The binder covers a largely helical, acid-rich surface on a nucleoside deaminase from Cereibacter sphaeroides. Glutamates and an aspartate share this surface with arginines, an asparagine and a small hydrophobic patch of alanine, leucine and valine.

Target sequence: MTGENEIESHLMRELISKARVASGEAGKAGIAAALIRDGQIVAEGANHVHLAPDPTQHAEIVALGRAAAALGRADLSDCVLMSTLQPCEMCLAAARFAGVRRIVFAARQENVAAKYFVFPRLTLEDFQRAGPGFEAVGGVCEAEVLDLYVDGRE

Starting minibinder, 74 residues: SRLERRLRALERERKSLIEQIVEAKHALRAAVKTQGPDSPDAKRYERLIASLAVQFNAVQAQVDETRRQIRAAQ

The two are predicted to dock like this:
Amino acid sequence: MTGENEIESHLMRELISKARVASGEAGKAGIAAALIRDGQIVAEGANHVHLAPDPTQHAEIVALGRAAAALGRADLSDCVLMSTLQPCEMCLAAARFAGVRRIVFAARQENVAAKYFVFPRLTLEDFQRAGPGFEAVGGVCEAEVLDLYVDGRE
Amino acid sequence: SRLERRLRALERERKSLIEQIVEAKHALRAAVKTQGPDSPDAKRYERLIASLAVQFNAVQAQVDETRRQIRAAQ
Repeated sequence: MTGENEIESHLMRELISKARVASGEAGKAGIAAALIRDGQIVAEGANHVHLAPDPTQHAEIVALGRAAAALGRADLSDCVLMSTLQPCEMCLAAARFAGVRRIVFAARQENVAAKYFVFPRLTLEDFQRAGPGFEAVGGVCEAEVLDLYVDGRE
Repeated sequence: SRLERRLRALERERKSLIEQIVEAKHALRAAVKTQGPDSPDAKRYERLIASLAVQFNAVQAQVDETRRQIRAAQ
């Protein structure tokens, strides 16, 4: 196991813990995301859709904006986006606009409730083929988080 | 085809394992609440969940491999 795999698995478990806390508090949106740079969290996000309100403020969108603010720049190409759930179509596109080239996630689209994805015939591979390449690593600690997303109750 | 039948069987097995993981986590939560985290029942459910996770990861890898084989045969 490489140092990157060990670090990312450790960070994912911390993020899953935060997702569980969020799901218990709001009864919704038990999803947590983070931007990682040099093996360390630069910024974290949880769902803010109900707070603003703003239908676009998924955990990943919140994390991207916070990372840009923390780093003082829009370019996040040296960051990894990590999420407890595979980023939806909107969040994936937002990460790519920010220059993110590596995306790591726990629960896969195919193993969770349909409600989390609005273009179900588009796979992650479709997005990887559609433009400049990027890495995506799914299934990191997936079994540890599946109960949050299988029936969509988080 | 044989690969497509294998894929469907693996996907059914994966779905069953996911359901078992969710049920075992509910059982663990109940055992912790009523008997405590160090009770024999809680420890048994923890071991079951760990075992199911290993099986789930293995089946997922087989799904991925079978899909690669189907693509290569087209």

Two binder helices form the starting interface. On helix 1, R14 meets target E110 and N111, I18 and V22 rest against target V150, and K25 reaches target D147. On helix 2, F56 lies on target E142 and L146, while Q60 and R67 converge on target E110.

All structures and binding effects described here are computed predictions, not laboratory measurements. Each mutant is built from the running best and compared with it, beginning with the starting design, and its substitutions carry forward only if it does better.

## Mutant 1: R14→L, Q60→E, R67→H

With R14→L, Q60→E and R67→H, the binder is predicted to perform far worse than the running best. All three original residues engage target E110, the arginines through salt bridges and the glutamine through a hydrogen bond. The mutant has no reliable bound structure. Removing positive charges while adding a carboxylate plausibly disfavors this acidic site, but the effects cannot be separated.

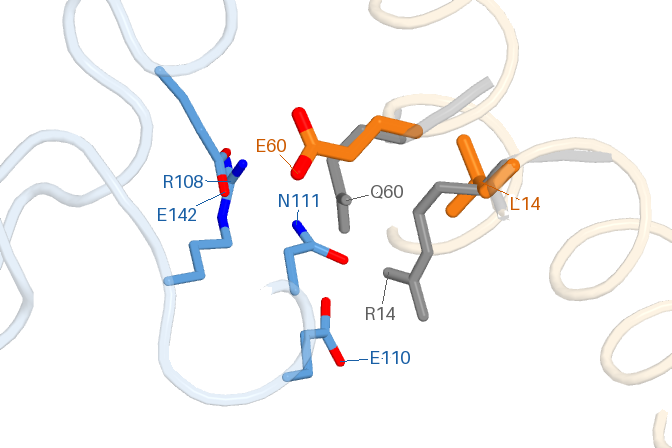
Q60→E and R14→L, overlaid on the earlier pose, with old side chains gray, new ones orange and target R108, E110, N111 and E142 blue. Here and below, any dashes link polar atoms that lie close in one sampled model; the discussion ignores those that don't recur across predictions.

## Mutant 2: R14→L

Modelled binding after R14→L alone is far worse than that of the running best. The arginine lies against target E110 and N111, forming a salt bridge with the first and a hydrogen bond with the second. Leucine can form neither bond, which may be why the binder can no longer be placed with confidence.

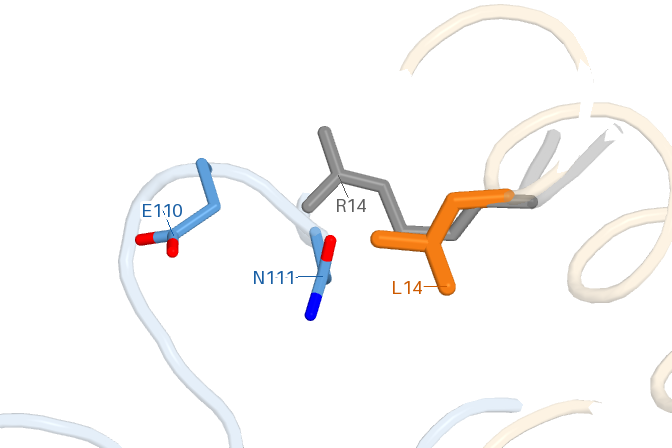
R14→L beside target E110 and N111.

## Mutant 3: R14→Q

Where R14→Q is made, predicted affinity falls sharply, and no dependable pose emerges. Glutamine can donate hydrogen bonds, but it is neutral and shorter than arginine. Polarity alone therefore seems insufficient opposite target E110 and N111.

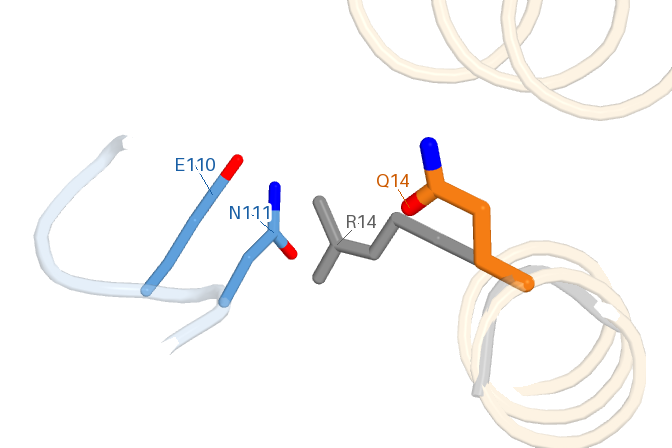
R14→Q, overlaid on the earlier pose, near target E110 and N111.

## Mutant 4: R14→Y, R29→K, R67→F

Together, R14→Y, R29→K and R67→F are expected to make the design bind far worse. Neutral rings replace both arginines that pair with target E110, while lysine retains the positive charge that helix 1 places near target R20. Losing the salt bridges is a likely cause, though the mutant's placement is too uncertain to show new contacts.

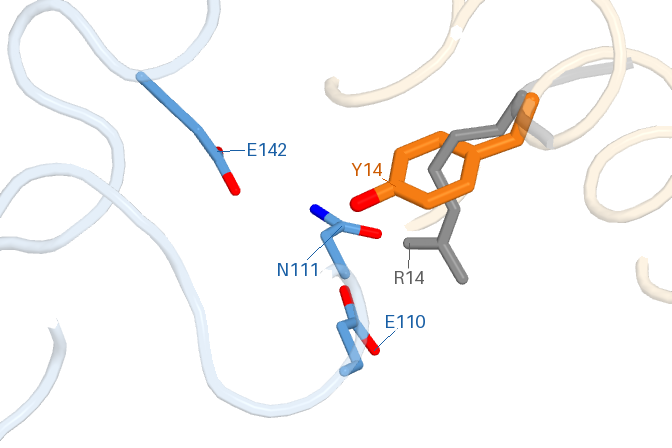
R14→Y, overlaid on the earlier pose, with target E110, N111 and E142.

## Mutant 5: Q60→I

The Q60→I form performs far worse than the running best in the prediction. From helix 2, the glutamine rests on target R108 and hydrogen-bonds to target E110 and N111. Isoleucine's branched hydrocarbon offers those polar groups no partner, and no convincing complex results. The amide's hydrogen bonds probably help anchor this helix.

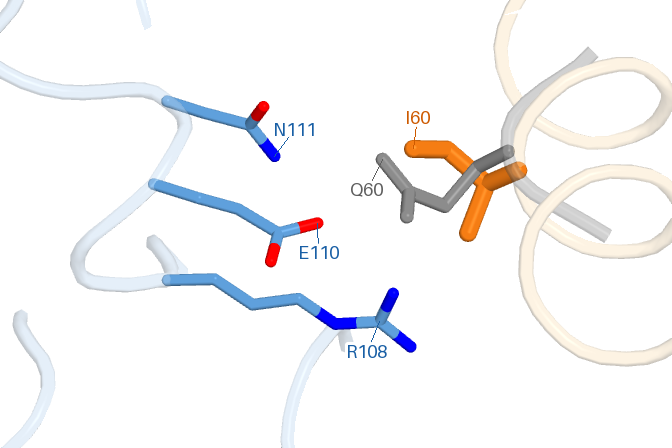
Q60→I among target R108, E110 and N111.

## Mutant 6: K25→A

Computed binding after K25→A is better than that of the running best. The helix 1 lysine forms a salt bridge with target D147 and hydrogen bonds to the backbone of target A143 and E144, but it also sits near the positive target R20. Alanine keeps only the packing against D147.

Relief from charge repulsion may outweigh the lost bonds. Exposed polar bonds can be worth little, since forming them displaces water and immobilizes a flexible side chain. This mutant becomes the running best.

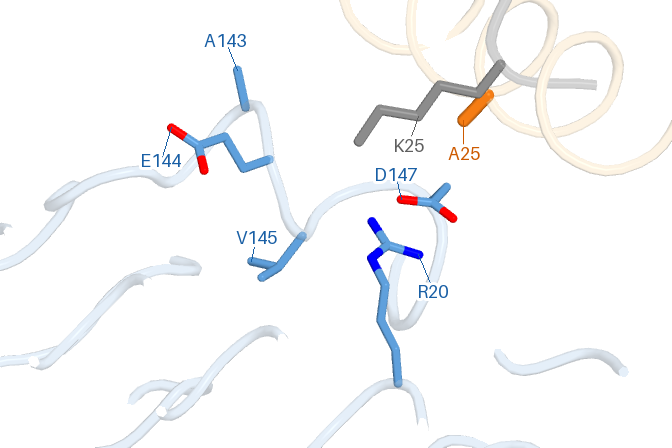
K25→A with target R20, A143, E144 and D147.

## Mutant 7: R2→E

With R2→E, predicted affinity is essentially preserved. Near the start of helix 1, neither side chain holds a lasting contact with the target, which presumably explains why a charge reversal matters so little. The running best keeps R2.

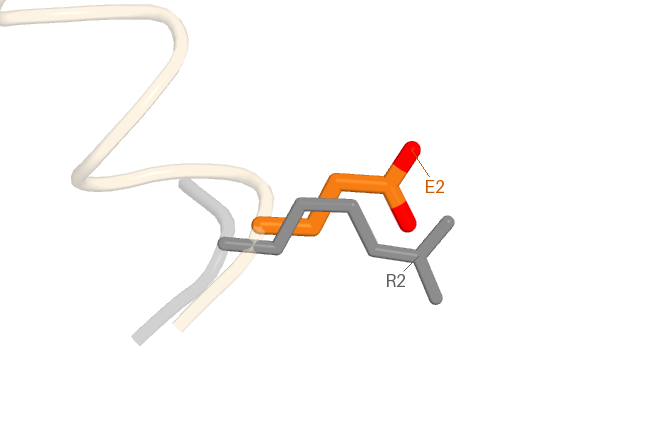
R2→E, with no target residue near enough to draw.

## Mutant 8: I21→K, A25→Y, F56→I

Combining I21→K, A25→Y and F56→I makes modelled binding far worse. Beforehand, I21 grazes target A143, A25 touches target D147, and F56 covers target E142 and L146. The mutant adds charge and bulk to helix 1 and removes a ring from helix 2. Without a trustworthy pose, the contacts cannot identify which change is responsible.

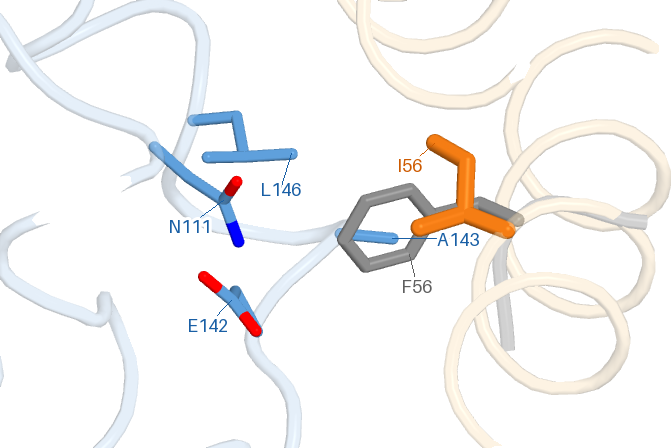
F56→I, overlaid on the earlier pose, with target N111, E142, A143 and L146.

## Mutant 9: R14→F

Against the target, the R14→F form is predicted to fare far worse than the running best. Phenylalanine only brushes target N111, giving up arginine's hydrogen bond there and its salt bridge with target E110. Binder Q60 also loses its hydrogen bond to E110, while binder F56 gains contact with target A143. The added packing apparently cannot compensate for the damaged polar network.

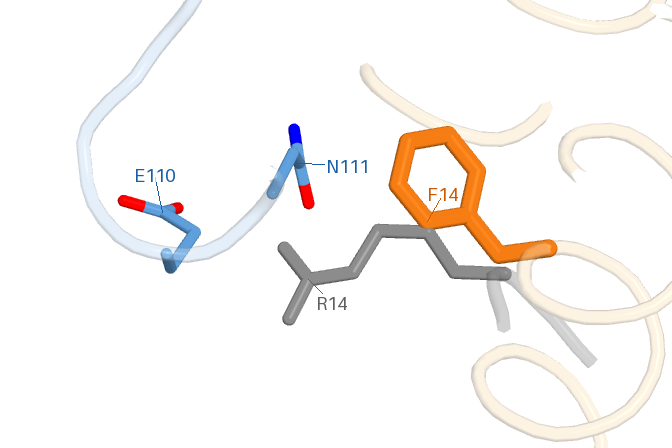
R14→F beside target E110 and N111.

## Mutant 10: I18→P

Binding after I18→P is computed to be worse than that of the running best. Isoleucine contacts target N111 and V150, whereas proline contacts target L146 and V150. Binder R14 lets go of N111, although binder F56 now touches it and binder D64 no longer sits near the like charge of target E110. Proline lacks a backbone amide hydrogen, so it may distort helix 1 a turn away from R14.

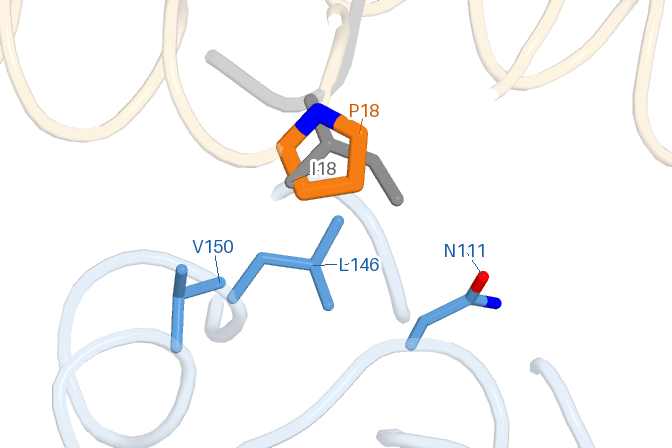
I18→P against target N111, L146 and V150.

## Mutant 11: F56→I

When F56→I is made alone, predicted affinity drops steeply. Isoleucine retains contact with target L146 but loses target E142, and the binder shifts. Binder R14 stops packing against target N111, and binder V22 and A25 leave target D147. Binder I21 meets D147 instead, while binder H26 and R29 bond to target D151. The broad phenyl ring seems to set how the whole binder sits.

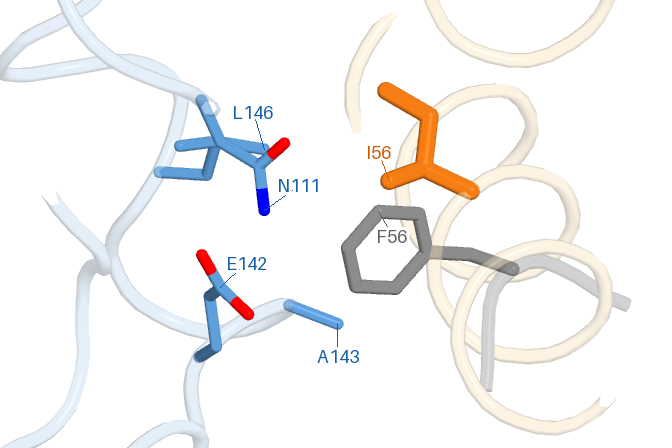
F56→I with target N111, E142, A143 and L146.

## Mutant 12: F56→Y

F56→Y is predicted to make the design bind far worse. Tyrosine still covers target E142 and L146, and it adds hydrogen bonds to target N111 and E142. However, binder R14 and Q60 both lose their hydrogen bonds to N111. The hydroxyl appears to compete for that asparagine, suggesting that a new bond can cost more than it contributes.

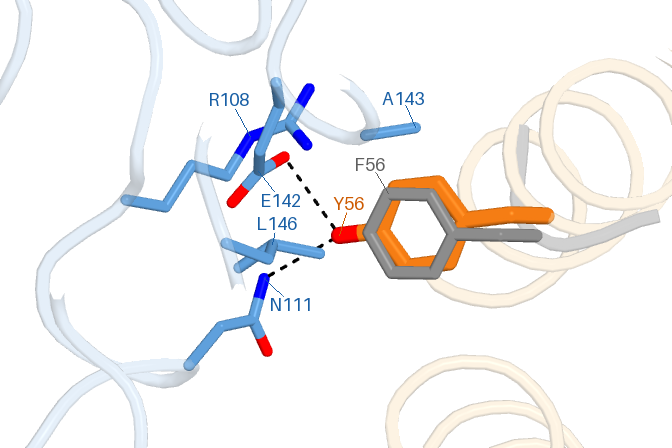
F56→Y near target R108, N111, E142 and L146.

## Mutant 13: I18→L, A53→L, Q60→E

The form carrying I18→L, A53→L and Q60→E is modelled as far worse than the running best, with no clear bound arrangement. Position 18 changes shape against target N111 and V150, and position 53 on helix 2 grows where alanine just reaches target A143. Position 60 turns acidic beside target E110. Crowding and repulsion are both possible, but neither is isolated.

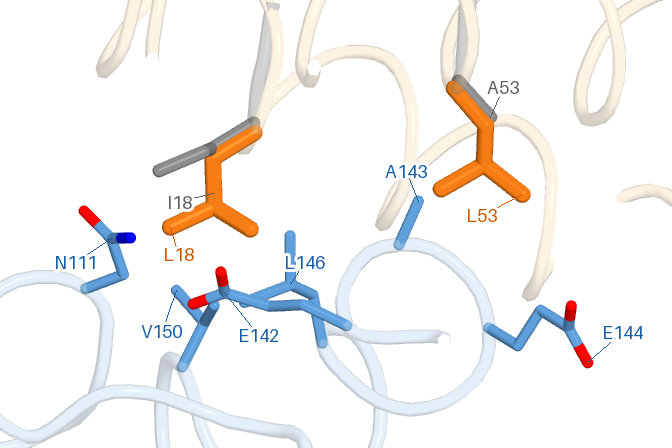
I18→L and A53→L, overlaid on the earlier pose, with target N111, A143, L146 and V150.

## Mutant 14: S16→A, A25→F, Q62→E

Expected binding after S16→A, A25→F and Q62→E is on a par with that of the running best. Binder positions 16 and 62 have no persistent target contact before or after. Phenylalanine extends position 25's packing from target D147 to target R20 and E144. The contacts do not explain why this wider coverage brings no net gain, and the running best is unchanged.

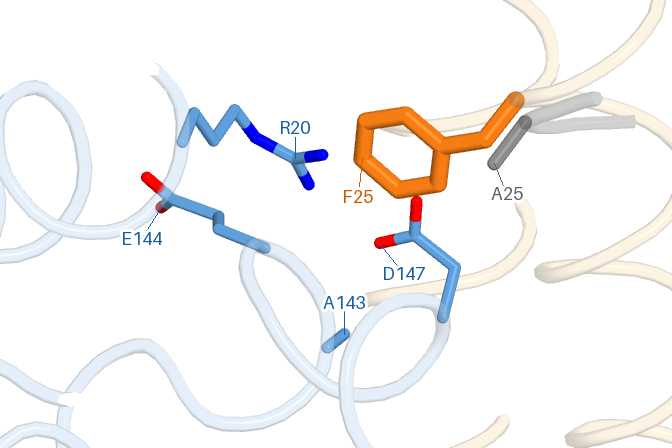
A25→F with target R20, A143, E144 and D147.

## Mutant 15: I21→V, R29→E, Q60→L

With I21→V, R29→E and Q60→L, computed affinity falls a long way and the pose becomes uncertain. Valine trims a side chain that skims target A143. In the running best, R29 lies near target R20 but also pairs with target D147, so glutamate could exchange one repulsion for another. Leucine cannot supply Q60's hydrogen bonds to target E110 and N111, a plausible contributor given the result for Q60→I.

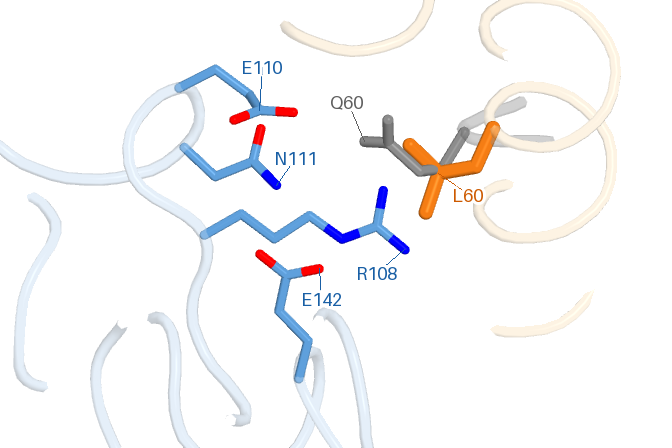
Q60→L with target R108, E110, N111 and E142.

## Mutant 16: R14→K, E19→R, A25→F

Together, R14→K, E19→R and A25→F are predicted to make the design bind better. Lysine preserves the salt bridge with target E110 and the hydrogen bond to target N111, supporting the idea that position 14 needs a positively charged donor. F25 again spreads from target D147 onto target R20 and E144. Position 19 on helix 1 holds no stable contact in either form, though arginine may make the binder's overall charge better suited to an acidic surface.

No single substitution can take the credit, and all three enter the running best.

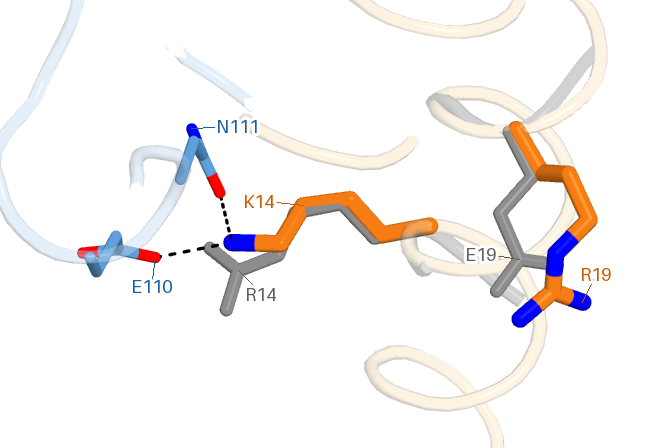
R14→K and E19→R, with target E110 and N111.

## Mutant 17: F25→Y, D64→V, R67→L

The form with F25→Y, D64→V and R67→L is expected to perform far worse than the running best. Tyrosine keeps phenylalanine's contacts with target R20, E144 and D147. On helix 2, valine removes a negative charge near target E110, leucine removes a salt bridge to it, and neither stays in touch with the target. The lost bridge is the likeliest cause, although R67→L is not tested alone.

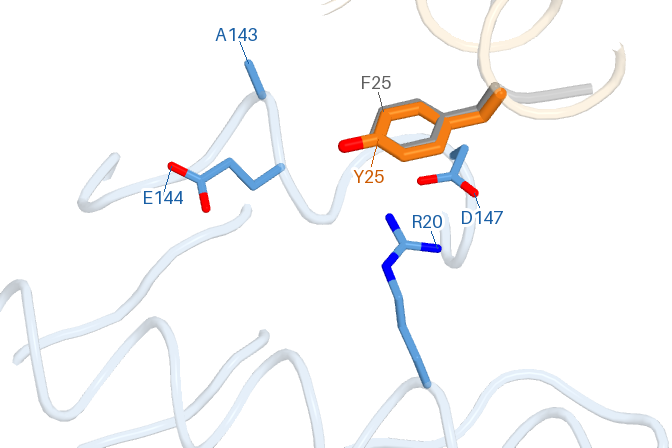
F25→Y with target R20, A143, E144 and D147.

## What the target asks of a binder

Mutant 16 is the best design overall, with predicted binding far better than that of the starting design. Its net substitutions are R14→K, E19→R and K25→F.

Final sequence: SRLERRLRALEREKKSLIRQIVEAFHALRAAVKTQGPDSPDAKRYERLIASLAVQFNAVQAQVDETRRQIRAAQ

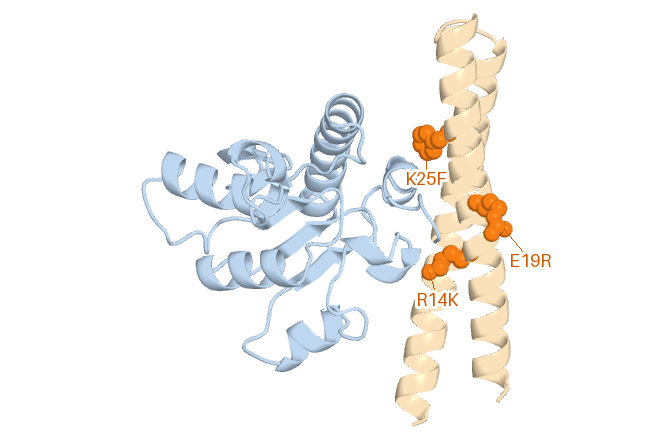
The final complex, with the target pale blue, the binder pale orange and side chains that differ from the start as orange spheres.

The predictions favor a polar network around target E110 and N111. The binder supplies it with lysine or arginine at 14, glutamine at 60 and, on less direct evidence, arginine at 67. Beside this network, they favor closely fitted nonpolar side chains: phenylalanine at 56 over target E142 and L146, and isoleucine at 18 against target N111 and V150. Binder V22 adds packing on target D147 and V150 but is never varied. At 25, near target R20 and D147, alanine is preferred to lysine, and phenylalanine fits in the best combination.

The models argue against neutral residues at 14, hydrophobic residues at 60 and proline at 18. They also disfavor replacing F56 with either isoleucine or tyrosine, since each creates new contacts while disturbing those that already hold target N111.